Shaping an antibody interface against a HEPN domain protein

The starting design is an antibody Fv whose heavy and light chains lie across a largely helical face of a SAV-6107-like HEPN domain-containing protein from Actinomycetes. All structures and binding effects described here are computed predictions, and they may be mistaken.

Target: MSATAVLDLLDRSRESLIDARHETTVDRRYQIAHLAALRAGAAVLAARSRPSARVRGMVTVWDLVPALAPELAEWSAVFARCASRRGRVSAREADDLLRDAERFLELVAHSLTR

Starting design: VH: QVQLTESGPGLVAPSQSLSITCTVSGFSLTSYSVHWVRQPPGKGLEWLVVIWGIGLTDYNSALKSRLSISKDNSKSQVFLKMNSLQTDDTAMYYCARGYVMDYWGQGTTLTVSS VL: DIELTQSPATLSVTPGDSVSLSCRASQSVSSRLHWYQQKSHESPRLLIKYADELESGIPSRFSGSGSGTDFTLSINSVETEDFGMYFCQQASRYPDTFGGGTKLEIK

This is the structural model for those sequences.
């Protein structure tokens, strides 16, 4: 809820993107890029959701973003696919996710600072 | 039911500007991105630009100097402007919804001829 | 830009035949490859997203496969309503690009 918590999550998302850019292990780059997107999504939750009962296993960040930020809803589908990804990840897949996470953070920052 | 409908001038002289409108229904422009894609007669499709729900844009860099996109969320309208038209800009112009372009309008024909 | 090369340019078949259409990317697009159908005088219609995910409302005779640079759209038992153009599209790198298309026509 606090502005400090929102800014912290955005900063941590930004840090994750930097870490992912420098990560040479493909699987780790993919995981860190997804974490960056999750942190940006969590900032949306922190900014727009009310404190409530803890969310358990059947509800993710990507389940909650569409209702709280309809302008970002189509991106929830993009990242939900990544969470369900199984098997080995190619370098191109990791790079594509990193690009998507970077754009998503820009969109989130724009949405929350208006 | 999701629907997109393009409208434009039909015939325009070289060096003039194009203004075409995509009117949407069945979804909110604040919740979905809209793309513009064109198709010259008897040829393939060329992606032009996207406007995201929040209003940020990404352009085909080859055309960016001549293109601008905007929207009016309250009127459910997306606007494409293209300057300095040439005869090879003659094409069918489509708008399409969403990250994966799941719904398309019927298209509007632009002919650039003296 | 990533170039998509579709083959064959034209495919003449009889209803009931099974066919495969090829799309090859000039560099890897991972699974960010979508397939569209465009019938005469109509706009494109999304068939397959992310190489192999059938879009809601599309008949199950359509399927997609591939990853990286080589992709295939398959139609099991072509119906008369399937004749038209088929385009692939990559969404891995801007600008999004489309293949030149394969025309599926009646023999």
């Amino acid at each position: 809820m606090s502005a400090t918590a929102v800014l912290d999550l955005l900063d941590r998302s930004r840090e994750s993107l930097i870490d992912a850019r420098h990560e040479t292990t493909v699987d780790r780059r993919y995981q860190i890029a997804h974490l960056a997107a999750l942190r940006a999504g969590a900032a949306v939750l922190a900014a727009r959701s009310r404190p409530s009962a803890r969310v358990r296993g059947m509800v993710t960040v990507w389940d909650l973003v569409p209702a709280l930020a309809p302008e970002l809803a189509e991106w929830s589908a993009v990242f939900a696919r990544c969470a369900s990804r199984r098997g080995r990840v190619s370098a191109r897949e990791a790079d594509d996710l990193l690009r998507d996470a970077e754009r998503f953070l820009e969109l989130v920052a724009h949405s929350l600072t208006r | 039911q999701v629907q997109l409908t393009e409208s434009g001038p039909g015939l325009v002289a070289p060096s003039q500007s194009l203004s075409i409108t995509c009117t949407v229904s069945g979804f909110s422009l604040t919740s979905y991105s809209v793309h513009w894609v064109r198709q010259p007669p008897g040829k393939g499709l060329e992606w032009l630009v996207v406007i995201w729900g929040i209003g940020l844009t990404d352009y085909n860099s080859a055309l960016k100097s001549r293109l601008s996109i905007s929207k009016d969320n309250s009127k459910s309208q997306v606007f494409l402007k293209m300057n300095s038209l040439q005869t090879d800009d003659t094409a069918m112009y489509y708008c399409a919804r969403g990250y994966v372009m799941d719904y398309w309008g019927q298209g509007t024909t632009l002919t650039v001829s003296s | 830009d990533i170039e998509l090369t579709q083959s064959p340019a034209t495919l003449s078949v009889t209803p009931g035949d099974s066919v495969s259409l090829s799309c090859r990317a000039s560099q890897s697009v991972s699974s960010r490859l979508h397939w569209y159908q465009q019938k005469s005088h109509e706009s494109p219609r999304l068939l397959i997203k992310y190489a192999d995910e059938l879009e809601s409302g599309i008949p199950s005779r359509f399927s997609g496969s591939g990853s990286g640079t080589d992709f295939t759209l398959s139609i099991n038992s072509v119906e008369t309503e399937d004749f038209g153009m088929y385009f692939c599209q990559q969404a891995s790198r801007y600008p999004d690009t489309f293949g030149g298309g394969t025309k599926l026509e009646i023999k």

Residues are numbered sequentially along each chain, not by an antibody convention. The heavy chain covers the target's loop at Pro70 and Glu71, the adjoining Glu74, Trp75 and Val78, and the helix bearing Arg103, Leu107 and His110. The light chain meets a charged stretch comprising target Arg92, Asp96, Arg99 and Asp100, and also reaches Arg81. The starting design serves as the first lead.

The first step puts alanine in place of heavy Thr57, which has no steady contact, and arginine in place of heavy Tyr99, which touches target Glu74, Trp75 and Val78 and hydrogen-bonds to Asp100. Once these edits are made, the predicted interaction is strengthened, and both are kept. Arginine preserves those contacts and forms a salt bridge with Asp100, while the backbone of Ala57 bonds to target Arg103. The charge pairing plausibly helps, though the edits cannot be separated.

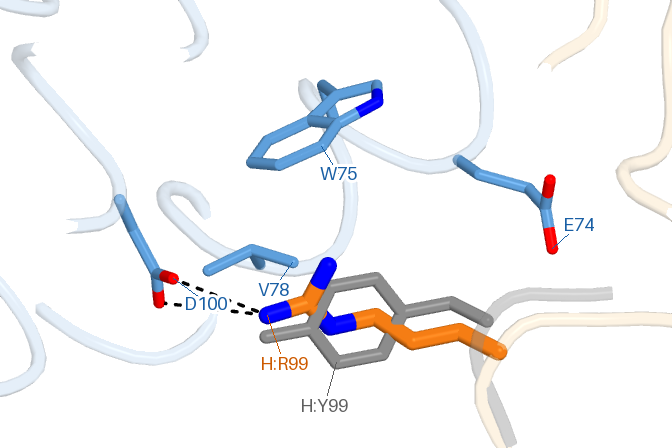
Arginine in place of heavy Tyr99 near target Glu74, Trp75, Val78 and Asp100, with the old side chain gray, the new one orange and the target's residues blue. In every panel, a dashed line is a polar contact in that particular model; the text counts only contacts that most of the models share.

Next, lysine goes in place of heavy Ile54, which rests against target Glu71, Leu107, His110 and Ser111, and glutamine in place of light Ser92, which hydrogen-bonds to target Asp96. With these in the sequence, predicted affinity is much lower. The complex can no longer be modelled reliably. A charge may suit the partly nonpolar site poorly, or glutamine may be too long for serine's bond.

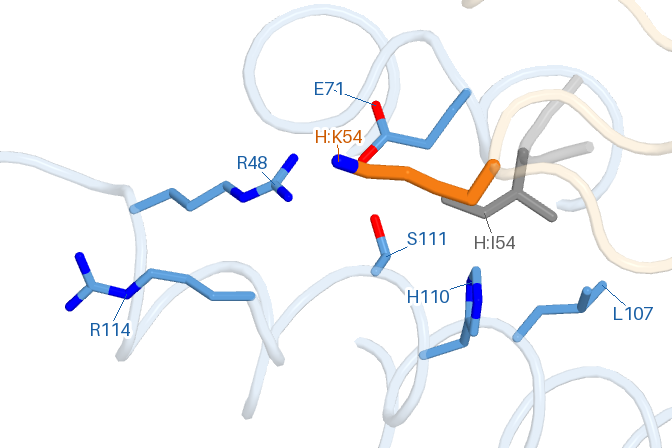
Lysine in place of heavy Ile54, with target Glu71, Leu107, His110 and Ser111.

The third step puts aspartate in place of both heavy Gly53, which grazes target Glu71, and light Glu53, which pairs with target Arg81. So edited, the binder is predicted to underperform the current lead by a wide margin. Its position on the target becomes uncertain. The heavy-chain aspartate may repel Glu71, and the light-chain one may fall short of Arg81.

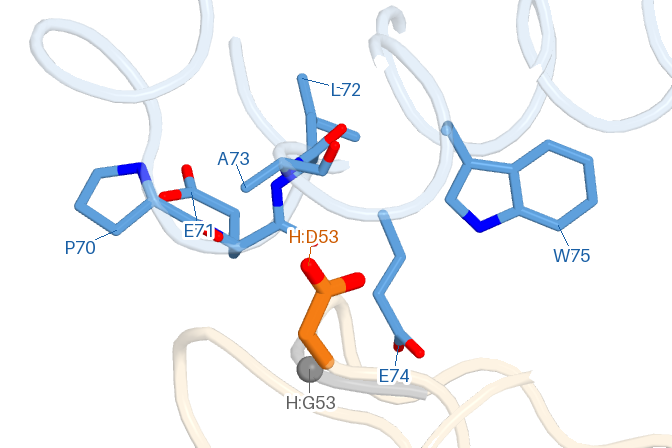
Aspartate in place of heavy Gly53, overlaid on the lead's pose beside target Pro70, Glu71 and Glu74.

The binder now receives isoleucine in place of heavy Thr30, which lies against target Glu71, and lysine in place of heavy Tyr32, which only brushes target Glu74. The computed outcome for binding is an improvement, and this becomes the current lead. Both residues keep similar contacts, and heavy Ser31 settles against target Pro70. Isoleucine may cover the loop better, and lysine may complement its acidic surroundings without forming a salt bridge.

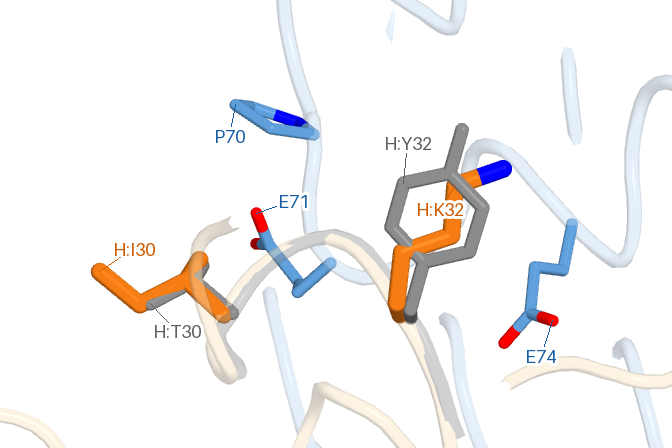
Isoleucine in place of heavy Thr30 and lysine in place of heavy Tyr32, with target Pro70, Glu71 and Glu74.

The fifth step restores threonine in place of heavy Ile30, which contacts target Glu71, and of heavy Ala57, whose backbone bonds to target Arg103. This variant's predicted affinity sinks far below the current lead's. The backbone bond survives, so it does not require alanine, but Thr30 hardly reaches Glu71. Looser packing on the loop is the likelier cause.

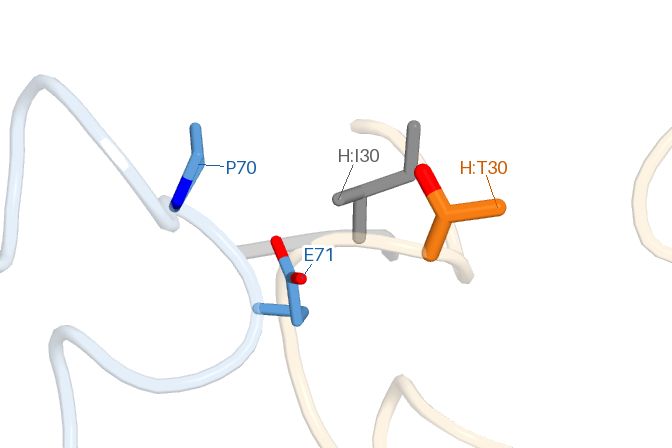
Threonine in place of heavy Ile30, with target Pro70 and Glu71.

Tyrosine then goes in place of heavy Asp58, the salt-bridge partner of target Arg103, and of light Arg93, which pairs with target Asp96 while lying against target Arg92 and Arg99. Once these edits are made, the modelled interaction is severely undermined. No dependable arrangement of the complex emerges. Either the lost charge pairs or the bulk of the rings could be responsible.

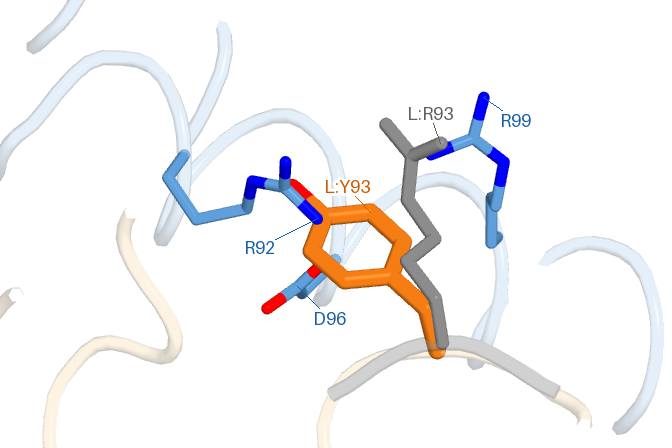
Tyrosine in place of light Arg93, overlaid on the lead's pose near target Arg92, Asp96 and Arg99.

The seventh step returns tyrosine in place of heavy Lys32, at the edge of target Glu74, and of heavy Arg99, which bridges to target Asp100. With both in the sequence, affinity is expected to be lower. Tyr99 still packs against target Trp75 and Val78 but offers Asp100 only a hydrogen bond. This suggests that positive charge is useful along this acidic strip.

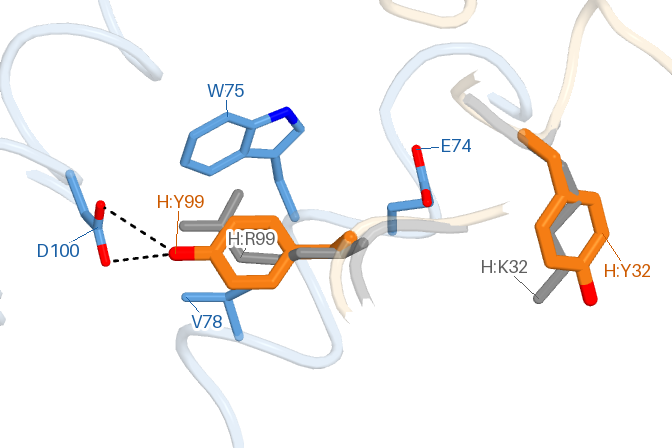
Tyrosine in place of heavy Lys32 and Arg99, with target Glu74, Trp75, Val78 and Asp100.

The next pair is leucine in place of heavy Trp52, which leans on target Trp75, and serine in place of light Arg93, which touches target Arg92, Asp96 and Arg99. With these in place, the binder is predicted to fall well short of the current lead. Leucine contacts target Leu107 instead of Trp75, heavy Ala57 loses its bond to Arg103, and serine just skims Arg92. Both replacements may be too small to fill their sites.

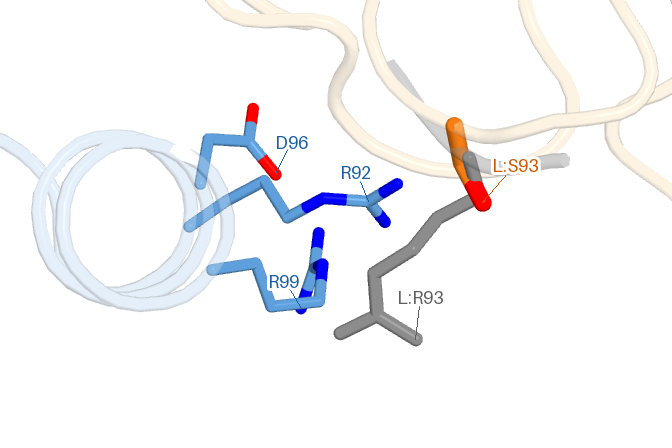
Serine in place of light Arg93, with target Arg92, Asp96 and Arg99.

The ninth step combines the same serine in place of light Arg93 with aspartate in place of light Glu53, the partner of target Arg81. The predicted outcome for binding is a steep decline. Serine again gives up nearly all of arginine's contacts, and aspartate loses the salt bridge. Aspartate carries the same charge as glutamate but is one carbon shorter, so reach appears to matter.

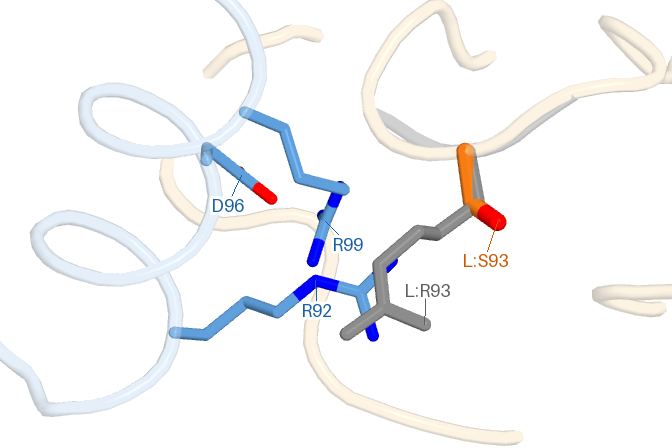
Serine in place of light Arg93, again beside target Arg92, Asp96 and Arg99.

Alanine now goes in place of heavy Leu56, which packs against target Leu107 and His110, and leucine in place of light Arg93, amid target Arg92, Asp96 and Arg99. This variant's predicted affinity rises above the current lead's, and both edits carry forward. Leucine rests on target Arg99 without bringing like charges together, although the bridge to Asp96 is lost. Ala56 makes little contact, and heavy Ile54 trades target His110 and Ser111 for Leu72. Either relief of repulsion or this repacking could account for the gain.

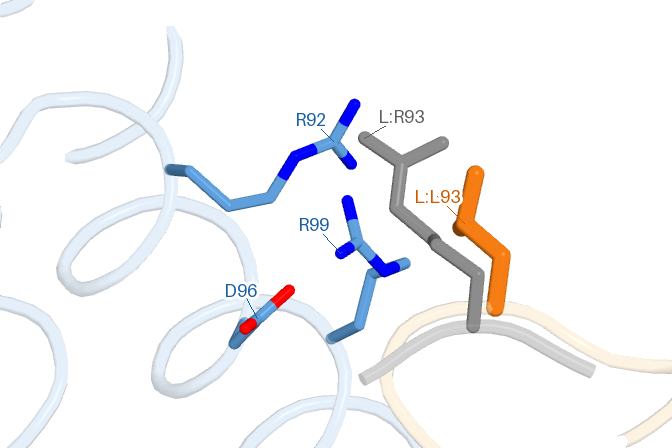
Leucine in place of light Arg93, with target Arg92, Asp96 and Arg99.

The eleventh step puts leucine in place of heavy Ile30, now against target Pro70 and Glu71, and aspartate in place of light Ser28, which packs against target Arg92 and bonds to it through the backbone. Once they are made, the predicted interaction is about as strong as before, and the lead stands. Both retain their contacts. Leucine seems an equivalent nonpolar cover, and the aspartate gains no salt bridge despite the neighbouring arginine.

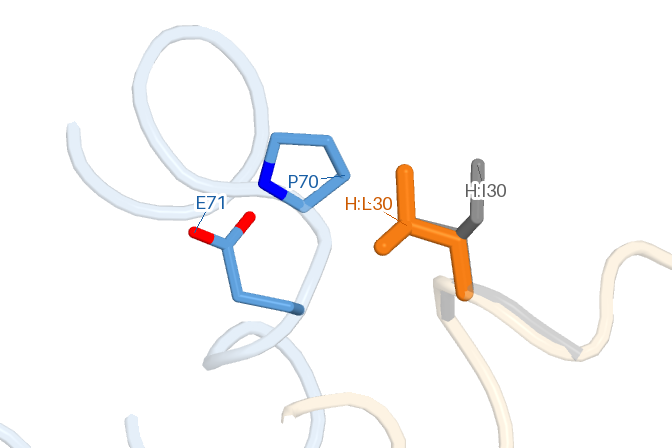
Leucine in place of heavy Ile30, with target Pro70 and Glu71.

Then come tyrosine in place of heavy Lys32, beside target Glu74, and asparagine in place of heavy Ile54, which contacts target Glu71, Leu72 and Leu107. With these in the sequence, computed affinity is lower. Asparagine hydrogen-bonds to Leu107, His110 and Ser111 but leaves Leu72, and light Arg32 loses its bridge to target Asp96. New polar bonds may not repay the lost nonpolar packing, though removing the lysine could also contribute.

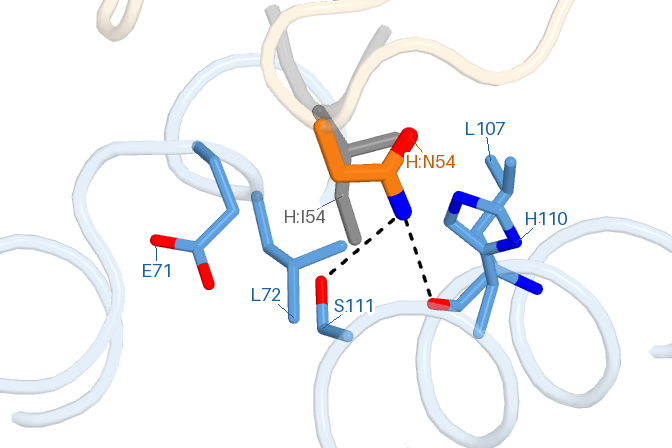
Asparagine in place of heavy Ile54, with target Glu71, Leu72, Leu107, His110 and Ser111.

The thirteenth step puts tyrosine in place of heavy Trp52, against target Trp75, and alanine in place of heavy Gly53, at the fringe of target Glu71. With both in place, the binder is predicted roughly to match the current lead, which is retained. Tyrosine maintains the Trp75 contact that leucine lost, suggesting that an aromatic ring serves here. Alanine gains contact with Glu71 as heavy Ile30 gives it up.

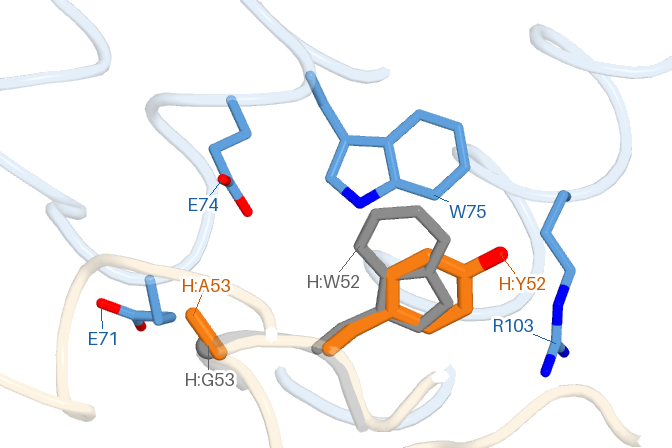
Tyrosine in place of heavy Trp52 and alanine in place of heavy Gly53, with target Glu71, Glu74, Trp75 and Arg103.

Next the binder takes threonine in place of heavy Ile30, which covers target Pro70 and Glu71, and tyrosine in place of heavy Arg99, which pairs with target Asp100. The expected outcome for binding is a large decline. Threonine scarcely meets the loop, and tyrosine makes no bond to Asp100. Each reversal has now accompanied a loss twice, supporting both nonpolar cover at the loop and a charge pair at Asp100.

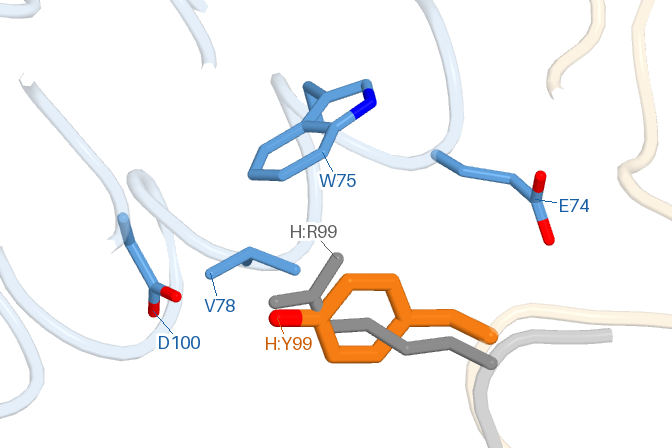
Tyrosine in place of heavy Arg99, with target Glu74, Trp75, Val78 and Asp100.

The fifteenth step puts alanine in place of heavy Gly53, near target Glu71, and arginine in place of light Leu93, which rests on target Arg99. This variant's affinity probably stays level in the prediction, and the lead is unchanged. Alanine again takes over the Glu71 contact. Arginine packs against target Arg92 and Arg99 despite their like charge, so relief of repulsion looks insufficient to explain the earlier gain with leucine.

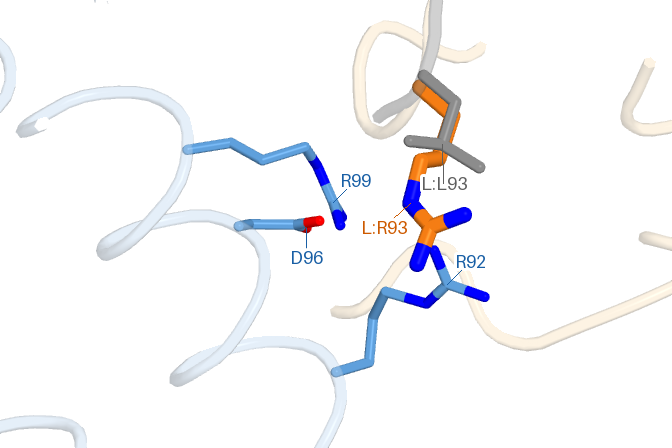
Arginine in place of light Leu93, with target Arg92, Asp96 and Arg99.

Valine then goes in place of heavy Ile54, which contacts target Glu71, Leu72 and Leu107, and arginine in place of light Asp96, which has no steady contact. Once these edits are made, the predicted interaction is strengthened, and both are kept. Valine holds that packing and adds target His110, to which its backbone now bonds instead of to Glu71. Heavy Trp52 gains Leu107, and heavy Lys32 closes on Glu74. The smaller side chain may seat the loop better. Light Arg96 also makes no steady contact, so the contacts leave any contribution from it unexplained.

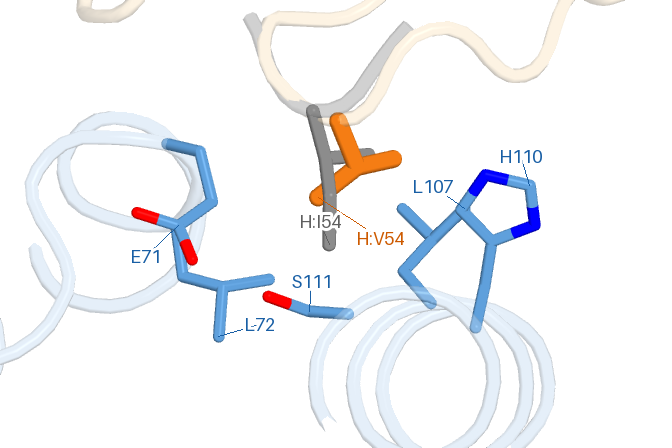
Valine in place of heavy Ile54, with target Glu71, Leu72, Leu107, His110 and Ser111.

This design is the best overall, with a confidently modelled interface and far better predicted binding than the start. It carries heavy Ile30, Lys32, Val54, Ala56, Ala57 and Arg99, with light Leu93 and Arg96.

Final design: VH: QVQLTESGPGLVAPSQSLSITCTVSGFSLISKSVHWVRQPPGKGLEWLVVIWGVGAADYNSALKSRLSISKDNSKSQVFLKMNSLQTDDTAMYYCARGRVMDYWGQGTTLTVSS VL: DIELTQSPATLSVTPGDSVSLSCRASQSVSSRLHWYQQKSHESPRLLIKYADELESGIPSRFSGSGSGTDFTLSINSVETEDFGMYFCQQASLYPRTFGGGTKLEIK

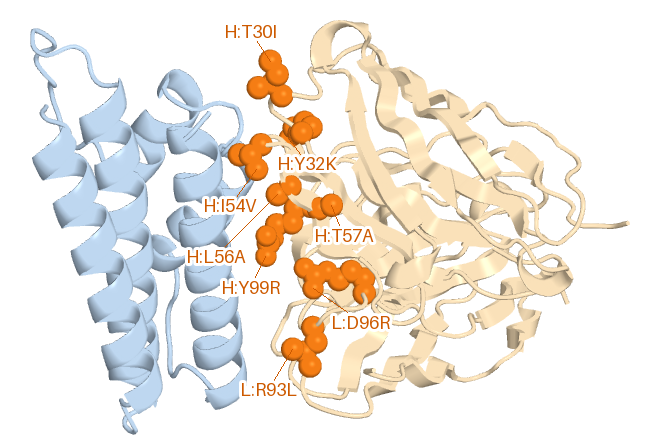
The whole final complex, with the target pale blue, the binder pale orange and side chains that differ from the start as orange spheres.

The predictions favor nonpolar packing at one end of this site and well-matched charges across the rest. In the heavy chain, that means isoleucine or leucine at 30 over target Pro70 and Glu71, an aromatic ring at 52 against Trp75, glycine or alanine at 53, and a compact branched residue at 54 between Leu72 and Leu107. Heavy Lys32 and Arg99 suit target Glu74 and Asp100, while heavy Asp58 and light Glu53 pair with target Arg103 and Arg81. Light Arg32 and Ser92 hold target Asp96 in the final model, and light 93 accepts leucine or arginine against target Arg99.

Because edits came in pairs, each preference is an inference. The predictions discourage threonine at heavy 30, tyrosine at heavy 32 or 99, leucine at heavy 52, aspartate at heavy 53, lysine or asparagine at heavy 54, serine or tyrosine at light 93, and shortening or removing the acids that reach the target's arginines.